# Mutating a minibinder against UPF0102 protein ENN93_04495

The target, UPF0102 protein ENN93_04495 from Caldimicrobium sp.: MVNEKRSLKGRLGEDIAKKYLEKQGYKIISQNFRTKTGEIDLIAEKKGTLVFVEVKAGCLGKDDFPLEDKVDYLKRKRLIEASRLFCAKEKKLMDRIREFRYDVLIVDLEKRSVVRHYESAFFAED

The starting binder, 64 residues long: GSRARRRFILQTMTVAGEKDPAKKRELARRVLEALEAQERRDPGFELSPALREFLERWARRAAQ

Structure prediction before any mutation:
Amino acid sequence: MVNEKRSLKGRLGEDIAKKYLEKQGYKIISQNFRTKTGEIDLIAEKKGTLVFVEVKAGCLGKDDFPLEDKVDYLKRKRLIEASRLFCAKEKKLMDRIREFRYDVLIVDLEKRSVVRHYESAFFAED
Amino acid sequence: GSRARRRFILQTMTVAGEKDPAKKRELARRVLEALEAQERRDPGFELSPALREFLERWARRAAQ
Repeated sequence: MVNEKRSLKGRLGEDIAKKYLEKQGYKIISQNFRTKTGEIDLIAEKKGTLVFVEVKAGCLGKDDFPLEDKVDYLKRKRLIEASRLFCAKEKKLMDRIREFRYDVLIVDLEKRSVVRHYESAFFAED
Repeated sequence: GSRARRRFILQTMTVAGEKDPAKKRELARRVLEALEAQERRDPGFELSPALREFLERWARRAAQ
């Protein structure tokens, strides 16, 4: 499956998230990594930790920013499968990787800022 | 060294992606057993504490 089009909001949110991660000291390894069955918004690395990032962007004044992180398990599975394909492909990078995690960044498009950073969102079993 | 670590990272990702709790527990158990064997062969080998804790949590869940 090829995703030929991303929404304008999605692109803006990803750019904001990228700048946030760079400010936190992360190196951006890849943006919009696509596989047949899934996509990873951002892949970043800091001190041997590889971070696969999902970006959720919207406007703060709307109730569509739920505090409940009901992540569809199928969507989570697709993200994890894409991350495995990335790691299998990037053998030289993996020589220096000691840990991985999956993060979710919540971006407020009106403020143009990351308003929430959920580290290890998939390991917490929430 | 680094090849073994990469293999365990990929195996841990496989455990993380499994949605059936019983199969996830069994996969975690298998990976943890292999990790312990690797640590006996190479006492300096380490998987990160976060990944090891994840594997242990799932491998040691009571069968339901």

The site spans a helical face of the target, including Ile80, Arg84, Cys87 and Met94, the stretch from Ile97 to Tyr102, and Phe123 near the C-terminus. The binder approaches it mainly with helices 1 and 3. All structures and binding outcomes here come from computer modelling, not measurement. Each design is compared with the working design, the best so far.

## Arg61Glu

Would you keep the Arg61Glu variant or drop it? Predicted binding doesn't shift, so the working design stays as it is. Neither side chain at this helix 3 position holds a steady contact with the target, which may explain why reversing the charge matters so little.

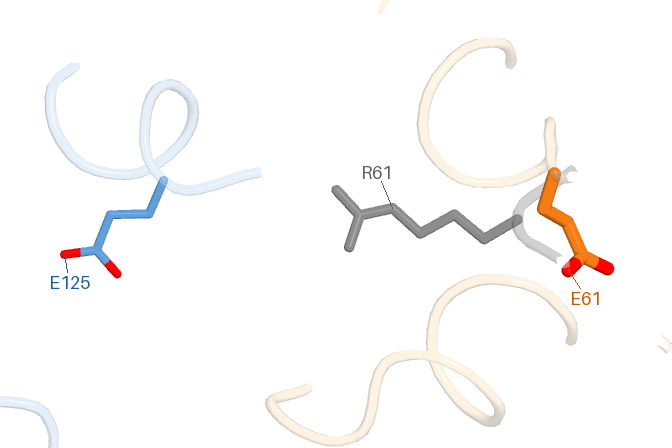
Arg61Glu near the target's Glu125, with the old side chain gray, the new one orange and target residues blue. Dashes in these pictures mark polar contacts in a single prediction; a bond that most other predictions lack is treated as absent in the text.

## Arg6Phe and Leu51Asp

Would the Arg6Phe, Leu51Asp variant be preferred over the working design? No, it is predicted to bind far worse, and the model cannot place it reliably. Arg6 in helix 1 originally lies against the target's Lys91 and Met94, and Leu51 in helix 3 against its Glu99, Phe100 and Phe123. A carboxylate beside an acid and aromatic rings looks costly, but either mutation could be responsible.

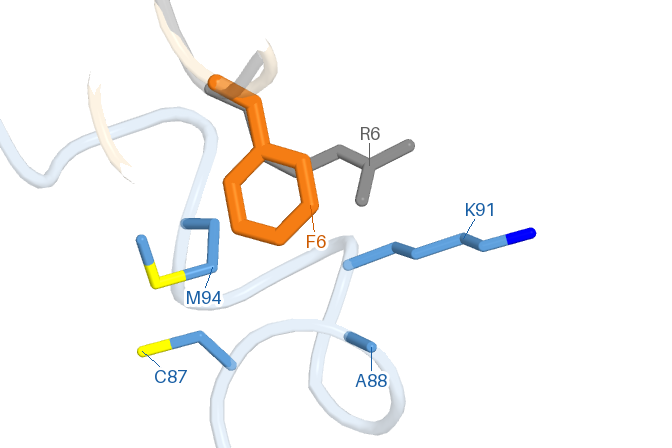
Arg6Phe laid onto the earlier design's pose, with the target's Cys87, Ala88, Lys91 and Met94.

## Met13Gln and Leu51Met

Is pairing Met13Gln with Leu51Met bad news for binding? Yes, predicted binding falls, and the pose becomes uncertain. Met13 in helix 1 normally nestles among the target's Phe52, Ser83, Arg84, Cys87 and Phe100. Glutamine may be too polar for that largely greasy pocket, though the more flexible side chain at binder position 51 could also contribute.

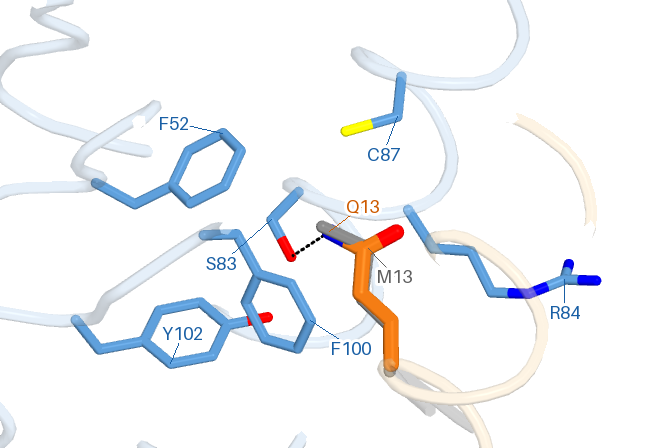
Met13Gln with the target's Phe52, Ser83, Arg84, Cys87, Phe100 and Tyr102.

## Arg5Phe

Is the interaction likely to be reinforced by Arg5Phe? No, it is likely to be badly undermined, and no dependable pose emerges. Arg5 in helix 1 hydrogen-bonds to the backbone of the target's Asp95 and Ile97 and rests against its Arg98. Phenylalanine cannot donate those bonds, a loss that may outweigh any relief from separating like charges.

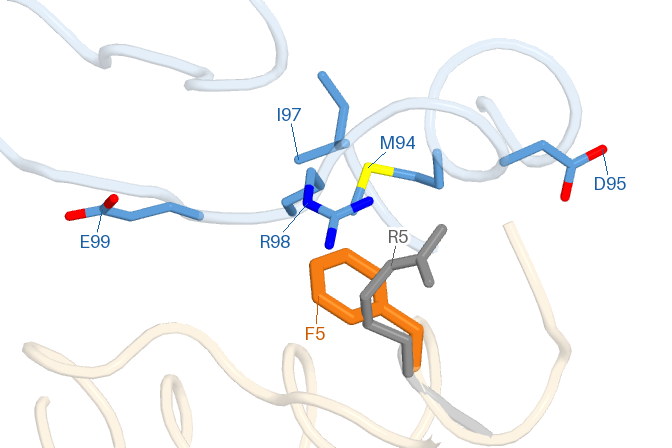
Arg5Phe laid onto the earlier design's pose, with the target's Met94, Asp95, Ile97, Arg98 and Glu99.

## Ser48Lys

Could Ser48Lys boost affinity for the target? No, it is predicted to reduce binding. Ser48, in the loop before helix 3, sits against the target's Glu99. Lysine keeps that contact but forms no salt bridge, and it brings its positive charge close to the target's Arg98, where repulsion is plausible.

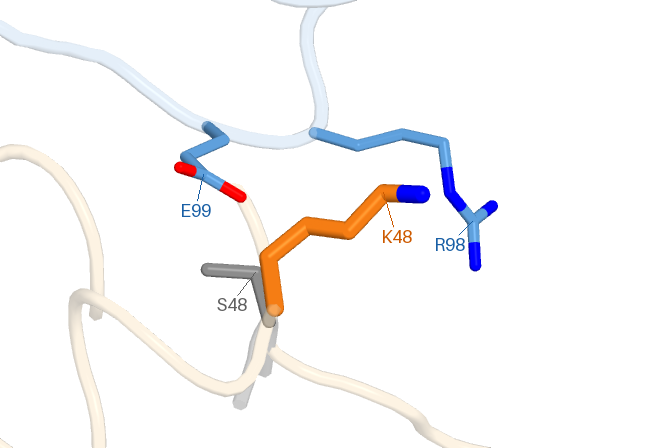
Ser48Lys with the target's Arg98 and Glu99.

## Ala50Leu

Would you keep the Ala50Leu variant or drop it? Keep it; predicted binding improves, and it becomes the working design. Ala50 in helix 3 only grazes the target's Glu99, whereas leucine reaches its Phe123, probably burying more nonpolar surface. Elsewhere, the binder's Leu10 gains a backbone hydrogen bond to the target's Arg84, and the charge of Arg5 moves away from the target's Arg98.

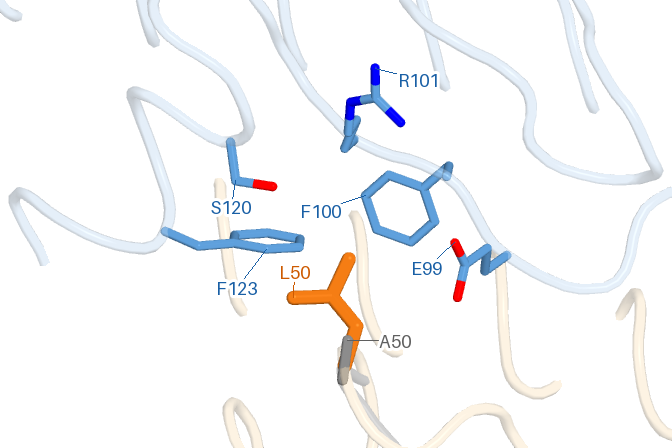
Ala50Leu with the target's Glu99, Phe100, Arg101, Ser120 and Phe123.

## Arg6Val and Trp58Tyr

Would the Arg6Val, Trp58Tyr variant be preferred over the working design? No, their predicted binding is about equal, so neither mutation is kept. Valine still touches the target's Met94 but not its Lys91, and tyrosine in helix 3 meets its Asp126 as tryptophan does. The binder's Met13 loses the target's Ser83, and Arg61 loses a hydrogen bond, present in the working design, to the Asp126 backbone. The substitutions may both be tolerated, or they may offset each other.

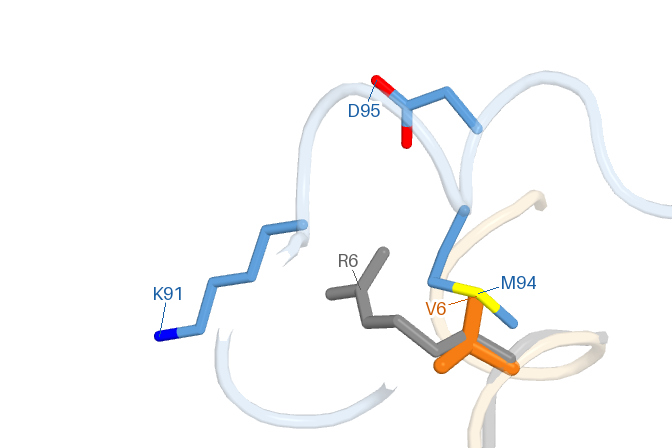
Arg6Val with the target's Lys91, Met94 and Asp95.

## Arg6Asn

Is Arg6Asn bad news for binding? Yes, the prediction is for weaker binding. Like valine, asparagine keeps the target's Met94 and loses its Lys91, so that loss alone is an unlikely explanation. A short polar side chain may cover Met94 less well, and asparagine fits helices poorly. The backbone bond from the binder's Leu10 to the target's Arg84 also disappears.

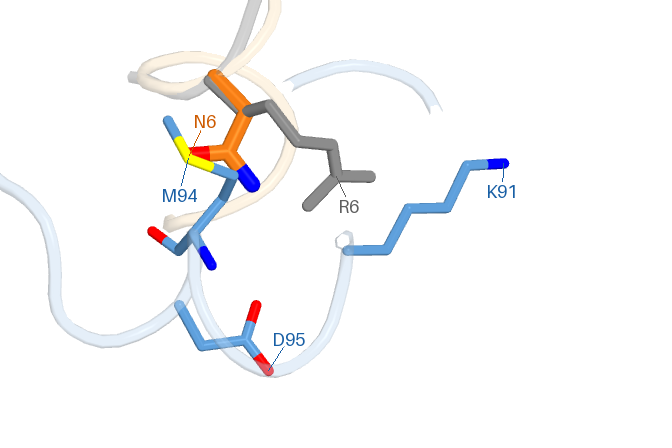
Arg6Asn with the target's Lys91, Met94 and Asp95.

## Leu51His

Is the interaction likely to be reinforced by Leu51His? No, it is likely undermined. Histidine stays against the target's Glu99 and Phe100 and adds a hydrogen bond to the Phe100 backbone, but it lets go of Phe123, which the binder's Trp58 now touches. The new bond apparently cannot make up for leucine's nonpolar fit between the rings.

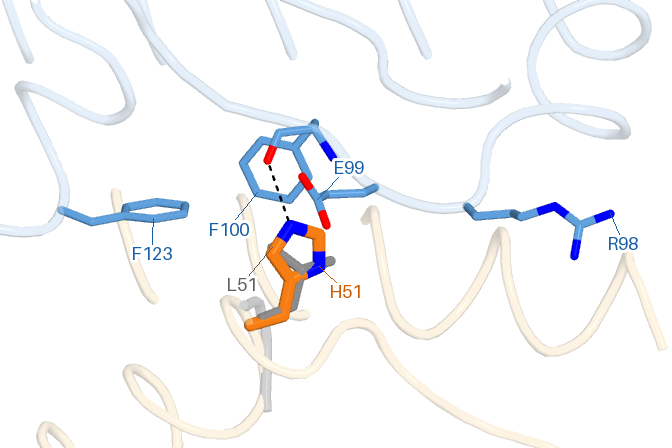
Leu51His with the target's Arg98, Glu99, Phe100 and Phe123.

## Ile9Phe and Thr14Asp

Could Ile9Phe together with Thr14Asp boost affinity? Yes, predicted binding rises, and both helix 1 mutations join Leu50 in the working design. Phenylalanine keeps isoleucine's contacts with the target's Met94, Ile97 and Phe100 and extends to Arg98 and Glu99. Aspartate turns threonine's hydrogen bond with the target's Arg84 into a salt bridge. Wider packing and charge pairing could each help, but their effects cannot be separated here.

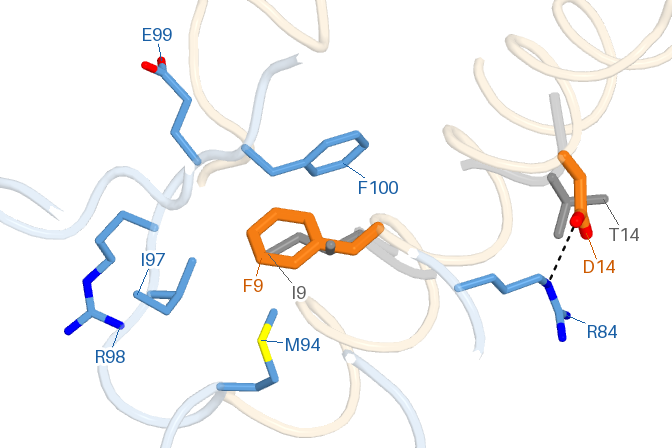
Ile9Phe and Thr14Asp with the target's Arg84, Met94 and Ile97 through Phe100.

## Arg6Asn with Phe9 and Asp14 in place

Would you keep Arg6Asn in this background or drop it? Drop it; predicted binding suffers greatly, and the model finds no trustworthy pose. Arg6 here only brushes the target's Cys87, Lys91 and Met94, so contacts don't explain so large a fall. Asparagine may unsettle helix 1 itself.

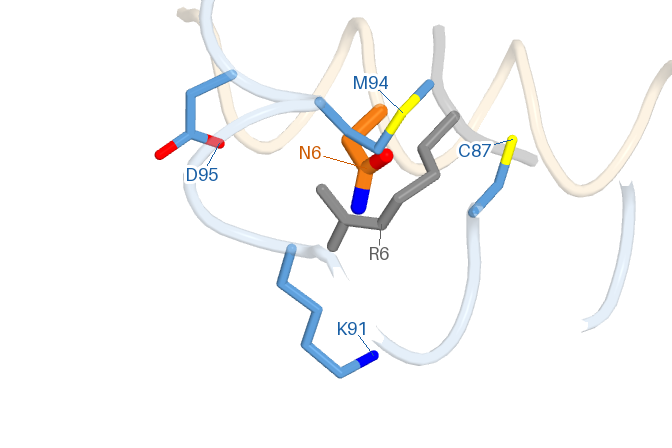
Arg6Asn with the target's Cys87, Lys91, Met94 and Asp95.

## Leu10Phe

Would the Leu10Phe variant be preferred over the working design? Yes, it is predicted to bind better and takes its place. At this stage Leu10 in helix 1 touches only the target's Arg84. Phenylalanine spreads across Arg84, Cys87 and Ala88, and its backbone hydrogen-bonds to Arg84. The small target side chains probably leave room for a flat ring, although the binder's Met13 loses touch with the target's Phe52.

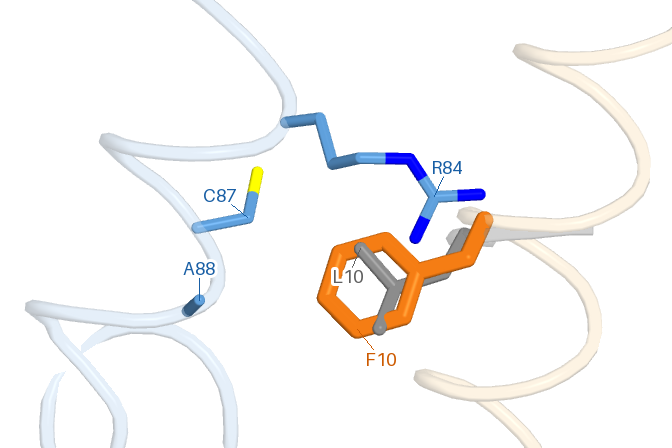
Leu10Phe with the target's Arg84, Cys87 and Ala88.

## Ser48Ala

Is Ser48Ala bad news for binding? Yes, predicted binding drops sharply. In the working design, Ser48 now hydrogen-bonds to the target's Glu99, while alanine can only rest against it. Helix 3 contacts also shift: Leu50 leaves the target's Phe123, Trp58 reaches it, and Phe54 meets the target's Ser120. Since lysine also fares poorly, the serine hydroxyl may help position this helix.

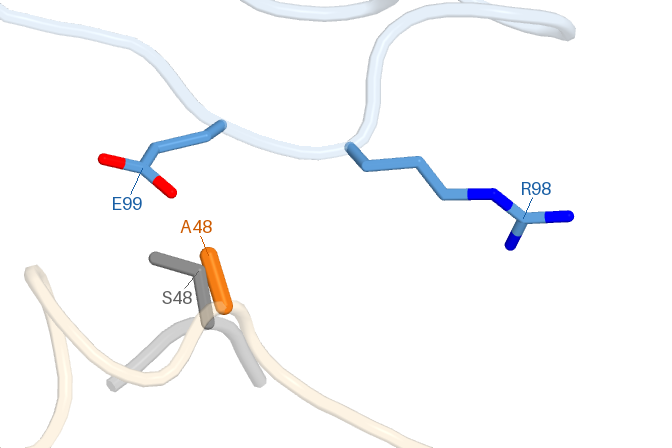
Ser48Ala with the target's Arg98 and Glu99.

## Leu51His with Phe9, Phe10 and Asp14 in place

Is the interaction likely to be reinforced by Leu51His in this setting? No, it is likely to be severely weakened. Histidine again trades the target's Phe123 for a bond to its Phe100 backbone, and also touches Glu99. This time helix 1 is affected too: Phe10 loses its backbone bond to the target's Arg84, and Met13 loses the target's Ile80. That wider disturbance may account for the steeper fall.

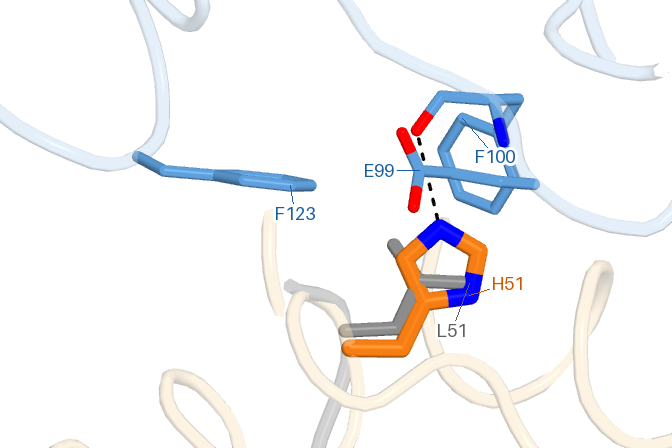
Leu51His with the target's Glu99, Phe100 and Phe123.

## Ala16Leu

Could Ala16Leu boost affinity? No, it is expected to reduce binding. Ala16 in helix 1 just skims the target's Arg76, Ile80 and Phe123. Leucine presses against Ile80, Tyr102, Phe122 and Phe123 and makes a backbone hydrogen bond to Arg76, while the binder's Met13 loses Ile80. Crowding is possible, but the added contacts don't explain the decline.

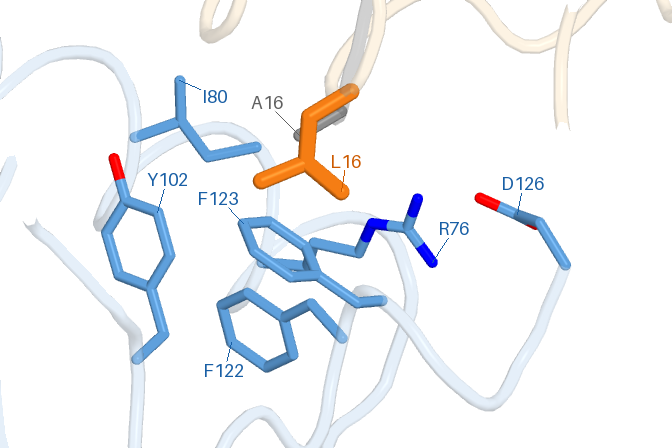
Ala16Leu with the target's Arg76, Ile80, Tyr102, Phe122, Phe123 and Asp126.

## Arg6Asn and Phe54Tyr

Would you keep the Arg6Asn, Phe54Tyr variant or drop it? Drop it; predicted binding is much poorer, with no reliable pose. In the working design, Arg6 contacts the target's Met94, and Phe54 in helix 3 contacts its Phe123. Because Arg6Asn lowers predicted binding on its own, this design says little about tyrosine's extra hydroxyl.

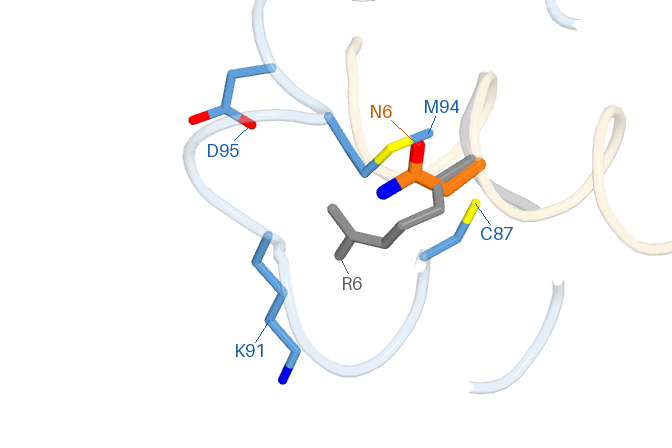
Arg6Asn laid onto the earlier design's pose, with the target's Cys87, Lys91, Met94 and Asp95.

## The final design

The best design carries Ile9Phe, Leu10Phe, Thr14Asp and Ala50Leu. It has a confidently modelled interface and is predicted to bind far better than the starting binder.

Its sequence: GSRARRRFFFQTMDVAGEKDPAKKRELARRVLEALEAQERRDPGFELSPLLREFLERWARRAAQ

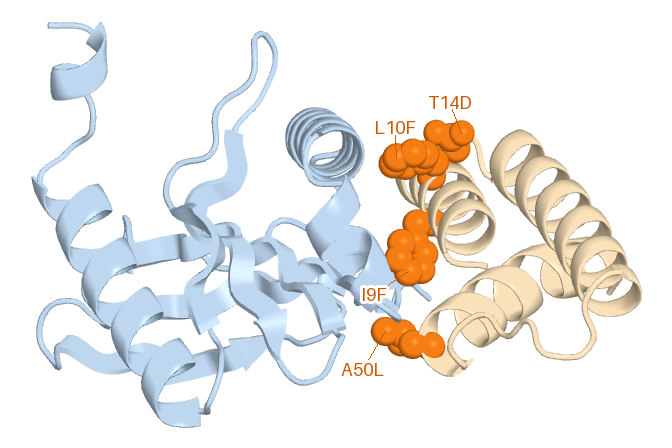
The final complex, with the target pale blue, the binder pale orange and side chains that differ from the start as orange spheres.

## What this target wants from a binder

The predictions favor broad nonpolar coverage from helix 1. Phe10 lies over the target's Arg84, Cys87 and Ala88, Phe9 spans its Met94 and Ile97 through Phe100, and Met13 sits among its Ile80, Ser83, Arg84 and Phe100. The binder's Asp14 pairs with the target's Arg84, though its benefit is seen only together with Phe9.

On helix 3, they favor leucines at positions 50 and 51, which join Phe54 around the target's Phe123. Just before that helix, a small hydrogen-bonding serine at position 48 suits the target's Glu99. Arginine is the safest choice seen at binder positions 5 and 6, while position 61 tolerates a charge reversal in the starting design.

The predictions argue against phenylalanine at binder position 5, asparagine at 6, lysine or alanine at 48, and histidine at 51. They also favor alanine over leucine at 16, so extra bulk needs judging position by position, even where it adds contacts.